# Editing a nanobody against an SHSP domain-containing protein

The target, an SHSP domain-containing protein from Methanosarcinaceae: MYHDDKHERLTIEVELPDVMDEHITLIMHENSFYIKAFSETVEYMGSYFLDGPVDPEKTVAVNNNGMLTITVPYKEGFACARFVPID

The starting nanobody: QVQLVETGGGLVQPGGSLRLSCTASGFTISSGSMNWVRQAPGKGLEWLSGIAGSIAIISYADSVKGRFTISRDNAKNTLYLQMNSLQPDDTAVYFCARADSGGPVTDPDEYDYWGQGTQVTVSS

Modelled complex:
């Protein structure tokens, strides 16, 4: 059986015009993420499910001129069959 | 009644570009997750890109990042996919599809409405 899920990543882009880096909160979980961002005139917030799982510890986020780019790898793994014990 | 109609497919030479459109009726495209998915001959569905929610959360698969650009025009209720640097292995039927979510949905099994697809052929 061939498993080719290595190095696959999800890239998420969020437009946050006029929002400075220190005013962005990004919390990444294996199957969801939360963004809160604000400026003097606006506030953005939301929690969103991911089809995951992703690896939150390997998340990279960069804000470039009001475009927040989040890149996160999917967790390395195999769809594993297992025997379920019966008591 | 929800309808999604793709247009803009066709025949293009390698290295060429195409812009796909998907016009939605029966719902506001910014209220959900709009996605592009393709199916190459003899292959399964491959999610490519999505745009979701009122603040436009955009996502891309690694295979198309940097070559394809998703966008939408909320006033025209239309989703777009700009495809650049096309190669023969991009040949497929391209679908737009919707999920009832304000965030990214990358698994096509979660989509509740689909267009009929538009053929893109990249001839070598």
């Amino acid at each position: 059986m061939y498993h080719d899920d290595k190095h696959e990543r999800l890239t998420i882009e969020v437009e946050l015009p006029d929002v400075m880096d220190e005013h962005i909160t990004l919390i990444m979980h294996e199957n969801s993420f939360y963004i809160k961002a604000f400026s003097e005139t606006v506030e953005y917030m939301g929690s969103y499910f991911l089809d995951g799982p992703v690896d939150p510890e390997k998340t990279v986020a960069v804000n470039n001129n009001g475009m927040l780019t989040i890149t996160v790898p999917y967790k390395e793994g195999f769809a594993c069959a297992r025997f379920v014990p019966i008591d | 009644q929800v309808q999604l109609v793709e247009t803009g497919g066709g025949l293009v030479q390698p290295g060429g570009s195409l812009r796909l459109s998907c016009t939605a009726s029966g719902f506001t495209i910014s209220s959900g997750s709009m996605n592009w998915v393709r199916q190459a001959p003899g292959k399964g569905l491959e999610w490519l890109s999505g745009i979701a929610g009122s603040i436009a959360i955009i996502s891309y698969a690694d295979s198309v990042k940097g070559r394809f650009t998703i966008s939408r025009d909320n006033a025209k209720n239309t989703l777009y996919l700009q495809m650049n640097s096309l190669q023969p292995d991009d040949t497929a039927v391209y679908f737009c599809a919707r999920a009832d979510s304000g965030g990214p949905v990358t698994d096509p099994d979660e989509y509740d409405y689909w267009g009929q697809g538009t053929q893109v052929t990249v001839s070598s």

The site spans the target's Glu8–Glu15 strand, the aromatic residues Phe33, Tyr44, Tyr48 and Phe49, and a loop carrying Asp51. Binder residues Ile58 and Tyr60 pair with that strand through backbone hydrogen bonds, while CDR3 reaches target Phe33 and Asp51. Numbering is sequential along each chain and follows no antibody scheme.

Every structure and effect here comes from comparing computed models, and none is measured. Each candidate makes one binder edit to the baseline, the best design so far.

## 1. What does Thr106Val do in CDR3?

It is predicted to destabilize the complex. Thr106 hydrogen-bonds to target Asp51 through both backbone and side chain, whereas the valine candidate cannot be placed reliably. Valine has a similar shape but no hydroxyl, so the lost polarity probably matters.

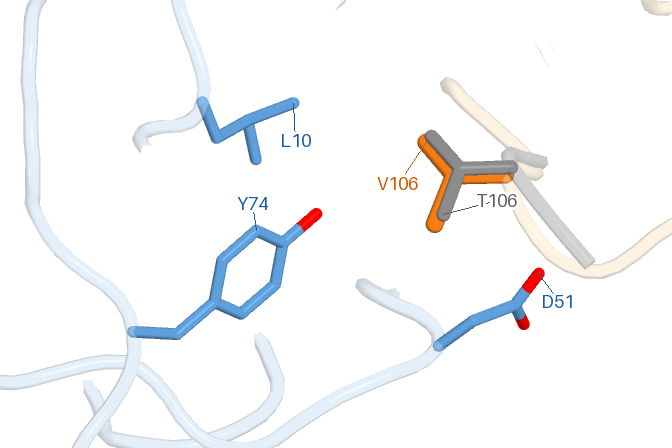
Thr106Val, with the old side chain gray, the new one orange, and target Leu10, Asp51 and Tyr74 blue. These views use one predicted model apiece and draw its polar contacts as dashes; only those that persist from model to model count as bonds in the text.

## 2. How does Gly102Met fare in CDR3?

The calculation finds little difference, and the baseline stays. Glycine and methionine both merely graze target Tyr48, so the added hydrophobic bulk apparently goes unused.

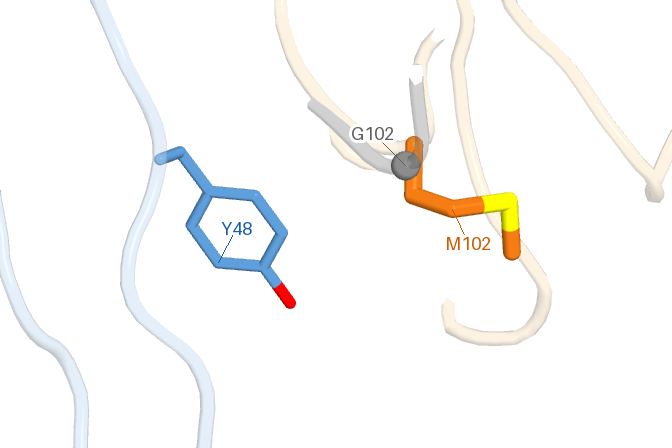
Gly102Met beside target Tyr48.

## 3. What about Gly103Phe, one residue along?

This candidate underperforms in silico. Gly103 also brushes target Tyr48, but phenylalanine leaves the binding arrangement uncertain. The loop may need glycine's small size or unusual backbone freedom here.

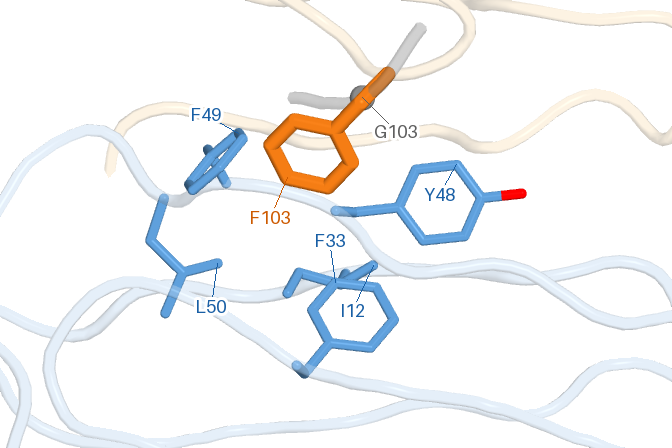
Gly103Phe near target Phe33, Tyr48 and Phe49.

## 4. What follows from Ala56Gly in CDR2?

The edit is disfavored by the calculation. Ala56 lightly touches target Glu13, Val14 and Glu15, and no dependable complex emerges with glycine. Extra flexibility may loosen the segment leading into the strand pairing.

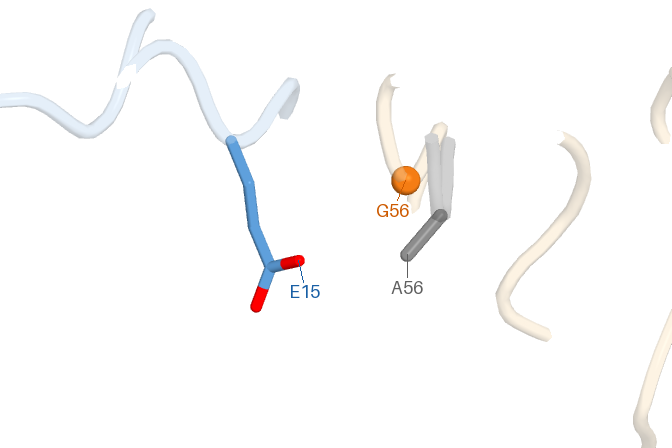
Ala56Gly beside target Glu15.

## 5. How does Ile57Arg compare in CDR2?

It gives a poorer predicted binder. Ile57 rests against target Val14 and Tyr48, while the arginine candidate has no convincing fit. This largely nonpolar patch probably offers little compensation for burying a charge.

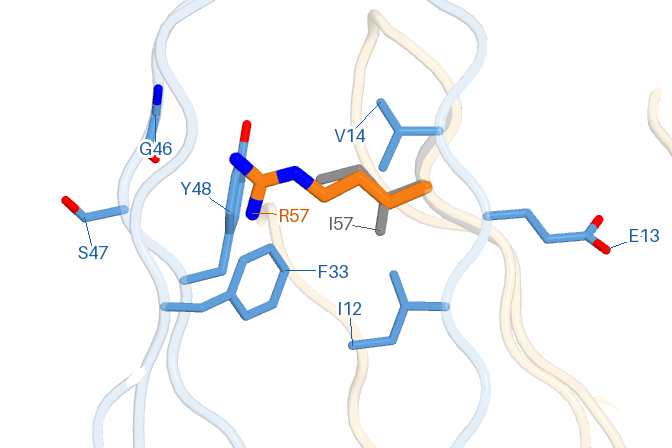
Ile57Arg overlaid on the baseline pose, near target Val14, Phe33 and Tyr48.

## 6. What is the effect of Ala56Lys?

The prediction is essentially unchanged, so alanine stays. Lysine keeps the same glancing contact with target Glu13, Val14 and Glu15 without forming a salt bridge. Given the glycine result, having a side chain here may matter more than its charge.

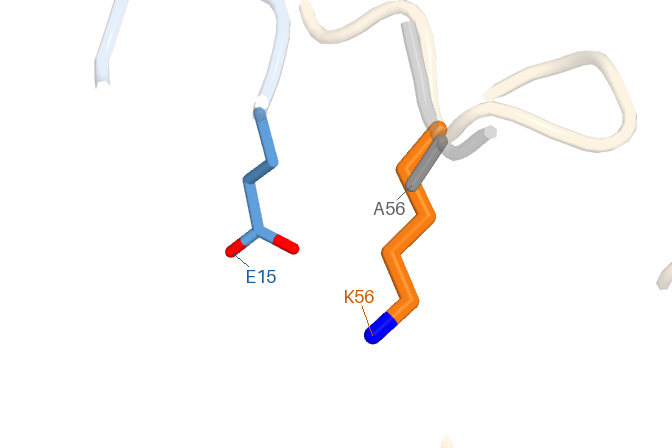
Ala56Lys beside target Glu15.

## 7. What happens with Glu110Arg in CDR3?

The edit is predicted to stabilize the complex and joins the baseline. Glu110 has no consistent target partner, but arginine lies against target Asp51 and forms a salt bridge with it. Binder Thr106 loses its side-chain hydrogen bond to that aspartate. Replacing a negative charge with a positive one near Asp51 seems to outweigh the loss.

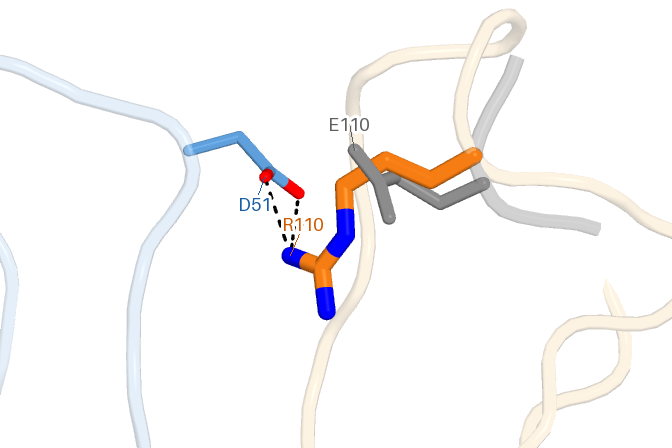
Glu110Arg beside target Asp51.

## 8. Where does Ile58Leu in CDR2 rank?

It outperforms the baseline in silico by a wide margin and is carried forward. Both isomers make the same backbone hydrogen bond with target Glu13. Leucine branches farther from the backbone, but the contacts do not explain the gain.

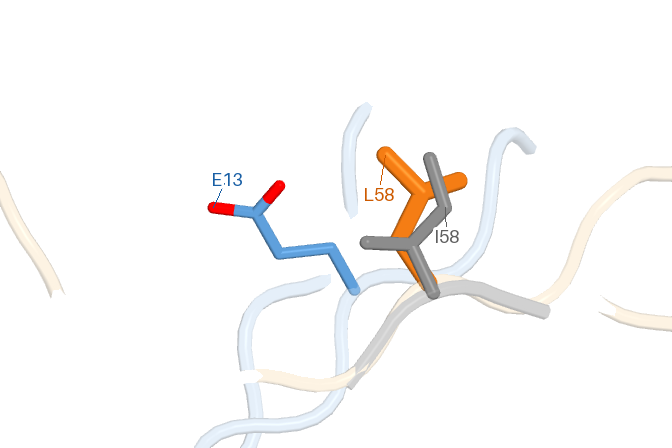
Ile58Leu beside target Glu13.

## 9. What does Ser59Pro do in CDR2?

By the model, this candidate is far less likely to bind. Ser59 skims target Leu10, Thr11 and Ile12, between the binder residues that pair with the strand. With proline, the nanobody finds no reliable placement. Proline restricts the backbone and lacks an amide hydrogen, so it plausibly distorts this segment.

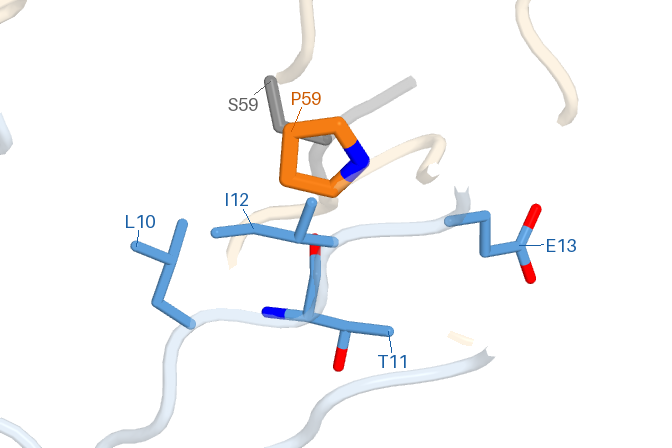
Ser59Pro overlaid on the baseline pose, along target Leu10 to Glu13.

## 10. How does Arg110Tyr fare?

The calculation strongly disfavors it. In the baseline, Arg110 contacts target Phe49 as well as forming its salt bridge with Asp51, while the tyrosine complex is too uncertain to interpret. A ring might suit Phe49, but it cannot supply the positive charge that Asp51 appears to reward.

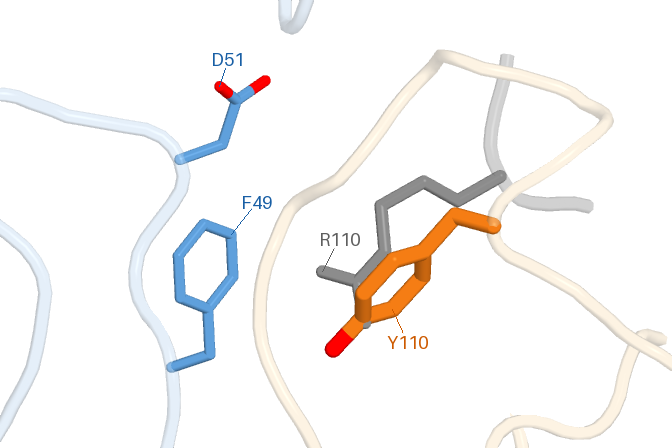
Arg110Tyr near target Phe49 and Asp51.

## 11. What follows from Ser59Arg?

The result is a much poorer predicted binder. Serine's light contact with target Leu10, Thr11 and Ile12 gives way to an unresolved arrangement. Arginine may be too large for the space, disturbing through bulk the same pairing that proline could disturb through shape.

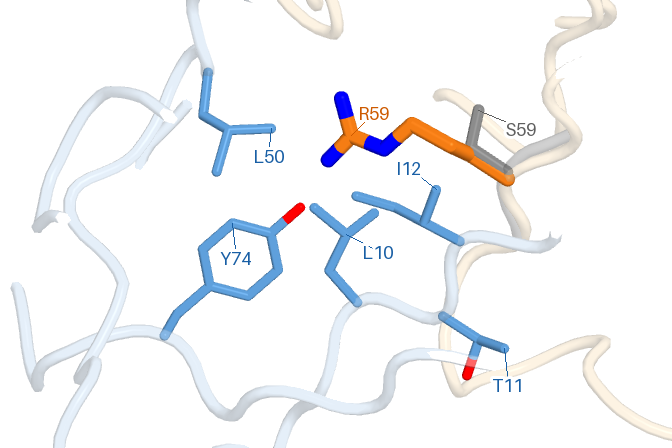
Ser59Arg overlaid on the baseline pose, near target Leu10, Ile12, Leu50 and Tyr74.

## 12. How does Leu58Tyr compare?

It is favored by the calculation and becomes the baseline. Tyrosine retains the backbone bond to target Glu13 and adds packing against Glu13 and Glu15. Its ring may cover their aliphatic stems while its hydroxyl tolerates the polar surroundings. Elsewhere, binder Asp62 loses contact with target Glu8, and binder Lys65 approaches the like-charged target Arg9, apparently at an acceptable cost.

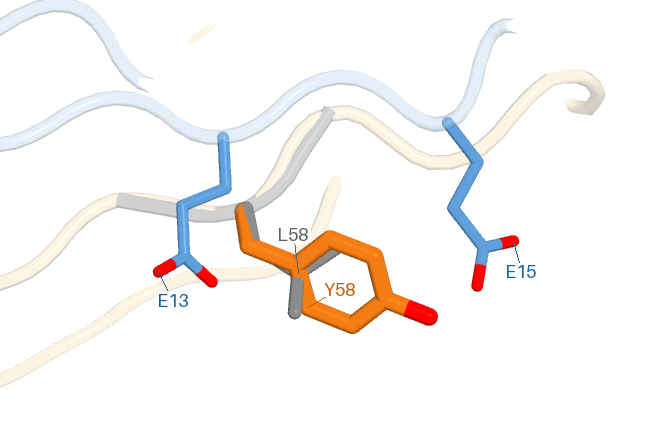
Leu58Tyr beside target Glu13 and Glu15.

## 13. What about Tyr58Trp?

This edit is predicted to destabilize the complex greatly. Tyrosine lies against target Glu13 and Glu15, but tryptophan yields no trustworthy structure. Aromatic character alone seems insufficient, and the broader, rigid ring system may fit poorly.

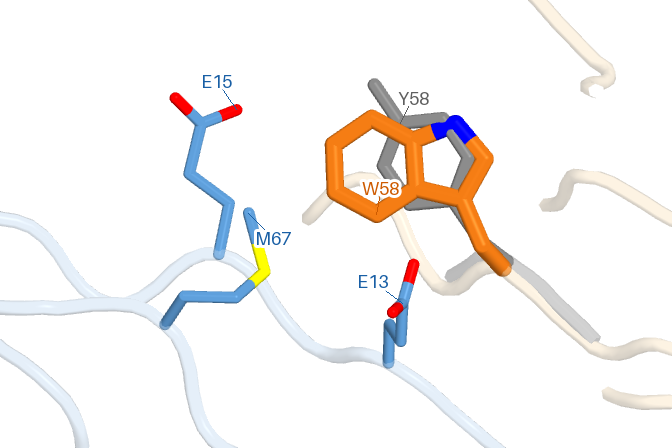
Tyr58Trp near target Glu13, Glu15 and Met67.

## 14. What is the effect of Pro104Phe in CDR3?

The candidate underperforms badly in silico. Phenylalanine keeps proline's packing against target Phe33 and Tyr48, reaches Leu50, and adds backbone hydrogen bonds with Phe49 and Asp51. Binder Thr106 also regains its side-chain bond to Asp51.

Across the interface, however, binder Asp62 loses its salt bridge and backbone pairing with target Arg9, bonding instead through its side chain to Arg9's backbone. That loss, or the loss of proline's rigidity, may outweigh the local gains.

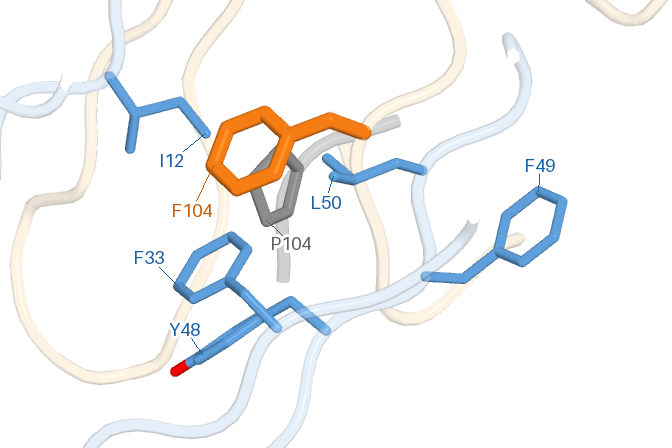
Pro104Phe among target Phe33, Tyr48, Phe49 and Leu50.

## 15. Where does Ile57Thr rank?

It falls far below the baseline as a predicted binder. Isoleucine nestles against target Val14 and Tyr48, whereas the model cannot settle the threonine candidate. Threonine keeps the branching but is smaller and polar, so, like arginine, it points to a need for hydrophobic packing.

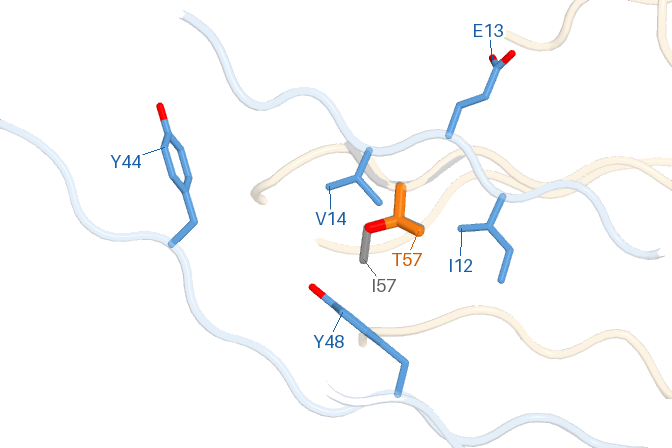
Ile57Thr near target Val14, Tyr44 and Tyr48.

## 16. What happens with Asp107Asn in CDR3?

The two designs are about level in silico, and aspartate stays. Asparagine preserves the packing and backbone hydrogen bond with target Asp51 while removing a close pairing of negative charges. Binder Lys65 also trades its proximity to target Arg9 for a salt bridge with Glu13. These changes look helpful, so the contacts leave the tie unexplained.

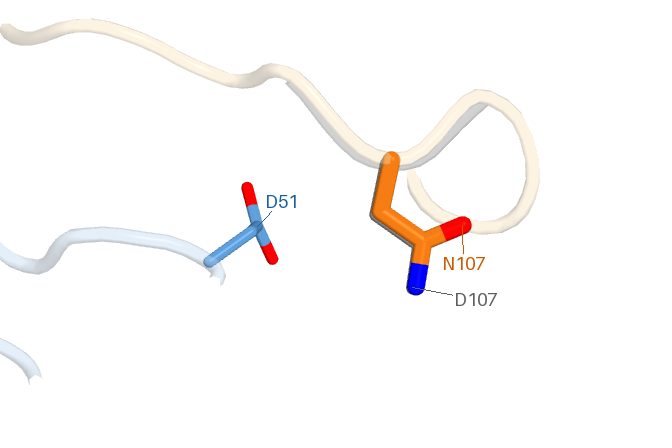
Asp107Asn beside target Asp51.

## 17. What does Gly103Asn do?

Binding becomes much less likely, by the model. Glycine only brushes target Tyr48, yet asparagine leaves the nanobody without a clear placement. With both a polar and an aromatic replacement disfavored, space or backbone geometry is the likely constraint.

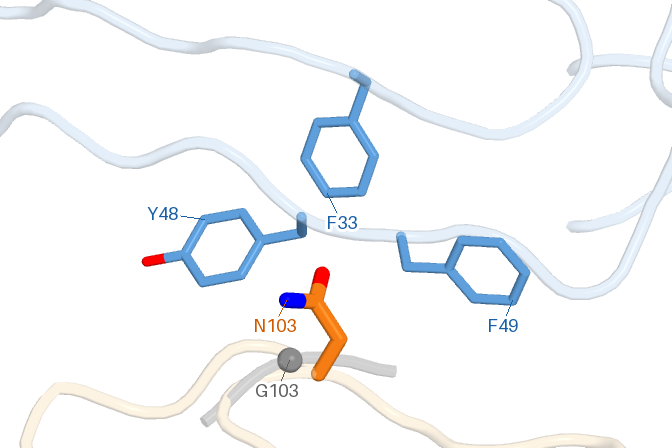
Gly103Asn overlaid on the baseline pose, near target Phe33, Tyr48 and Phe49.

## 18. How does Tyr58Arg fare?

The calculation has no clear preference, so tyrosine remains. Arginine keeps the backbone bond to target Glu13 and replaces ring packing with salt bridges to Glu13 and Glu15. Binder Tyr60 gains packing against Glu13, and binder Lys65 leaves target Arg9 to form a salt bridge with Glu13. Charge pairing and ring packing appear to serve this acidic patch comparably.

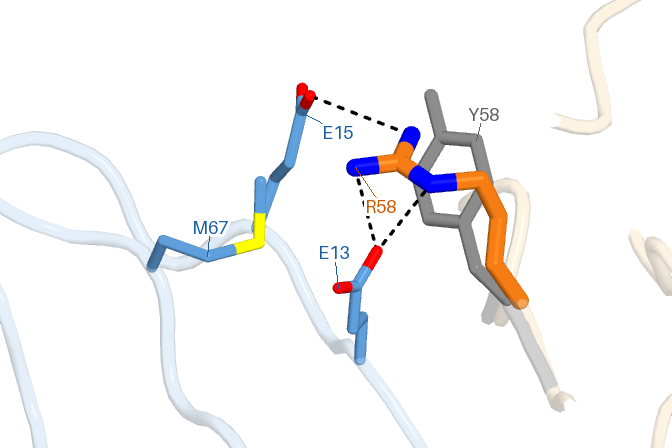
Tyr58Arg near target Glu13, Glu15 and Met67.

## What does this target want from a binder?

The best design overall is candidate 12, carrying Ile58Tyr + Glu110Arg relative to the start. It is a far better predicted binder, with a confidently modelled interface.

Its sequence: QVQLVETGGGLVQPGGSLRLSCTASGFTISSGSMNWVRQAPGKGLEWLSGIAGSIAIYSYADSVKGRFTISRDNAKNTLYLQMNSLQPDDTAVYFCARADSGGPVTDPDRYDYWGQGTQVTVSS

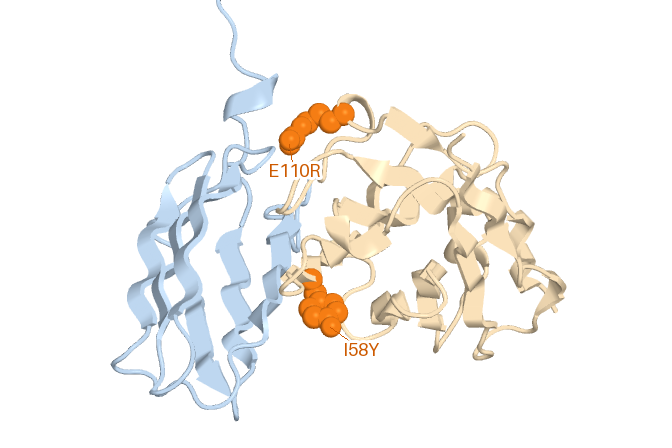
The final complex, with the target pale blue, the binder pale orange, and the side chains from Ile58Tyr + Glu110Arg as orange spheres.

The predictions favor a binder that pairs its backbone with the target strand, joining binder positions 58, 60 and 62 to target Glu13, Thr11 and Arg9. Position 58 does best with tyrosine or arginine facing the glutamates, and position 57 with hydrophobic isoleucine against target Val14 and Tyr48. Binder Trp47, Ile55, Asp62 and Lys65 contact target Leu10, Tyr44, Arg9 and Thr11 respectively, though no edit tests them directly.

In CDR3, the models favor Pro104 against the target's aromatic patch and polar residues around target Asp51: positively charged Arg110, threonine at 106, and either aspartate or asparagine at 107.

Lysine at 56 and methionine at 102 are tolerated without predicted benefit. The calculations argue against glycine at 56, polar or charged residues at 57, tryptophan or a return to isoleucine at 58, phenylalanine at 104, valine at 106, and losing the positive charge at 110. They also favor keeping the small Ser59 and Gly103, which hardly contact the target yet tolerate none of the replacements tried.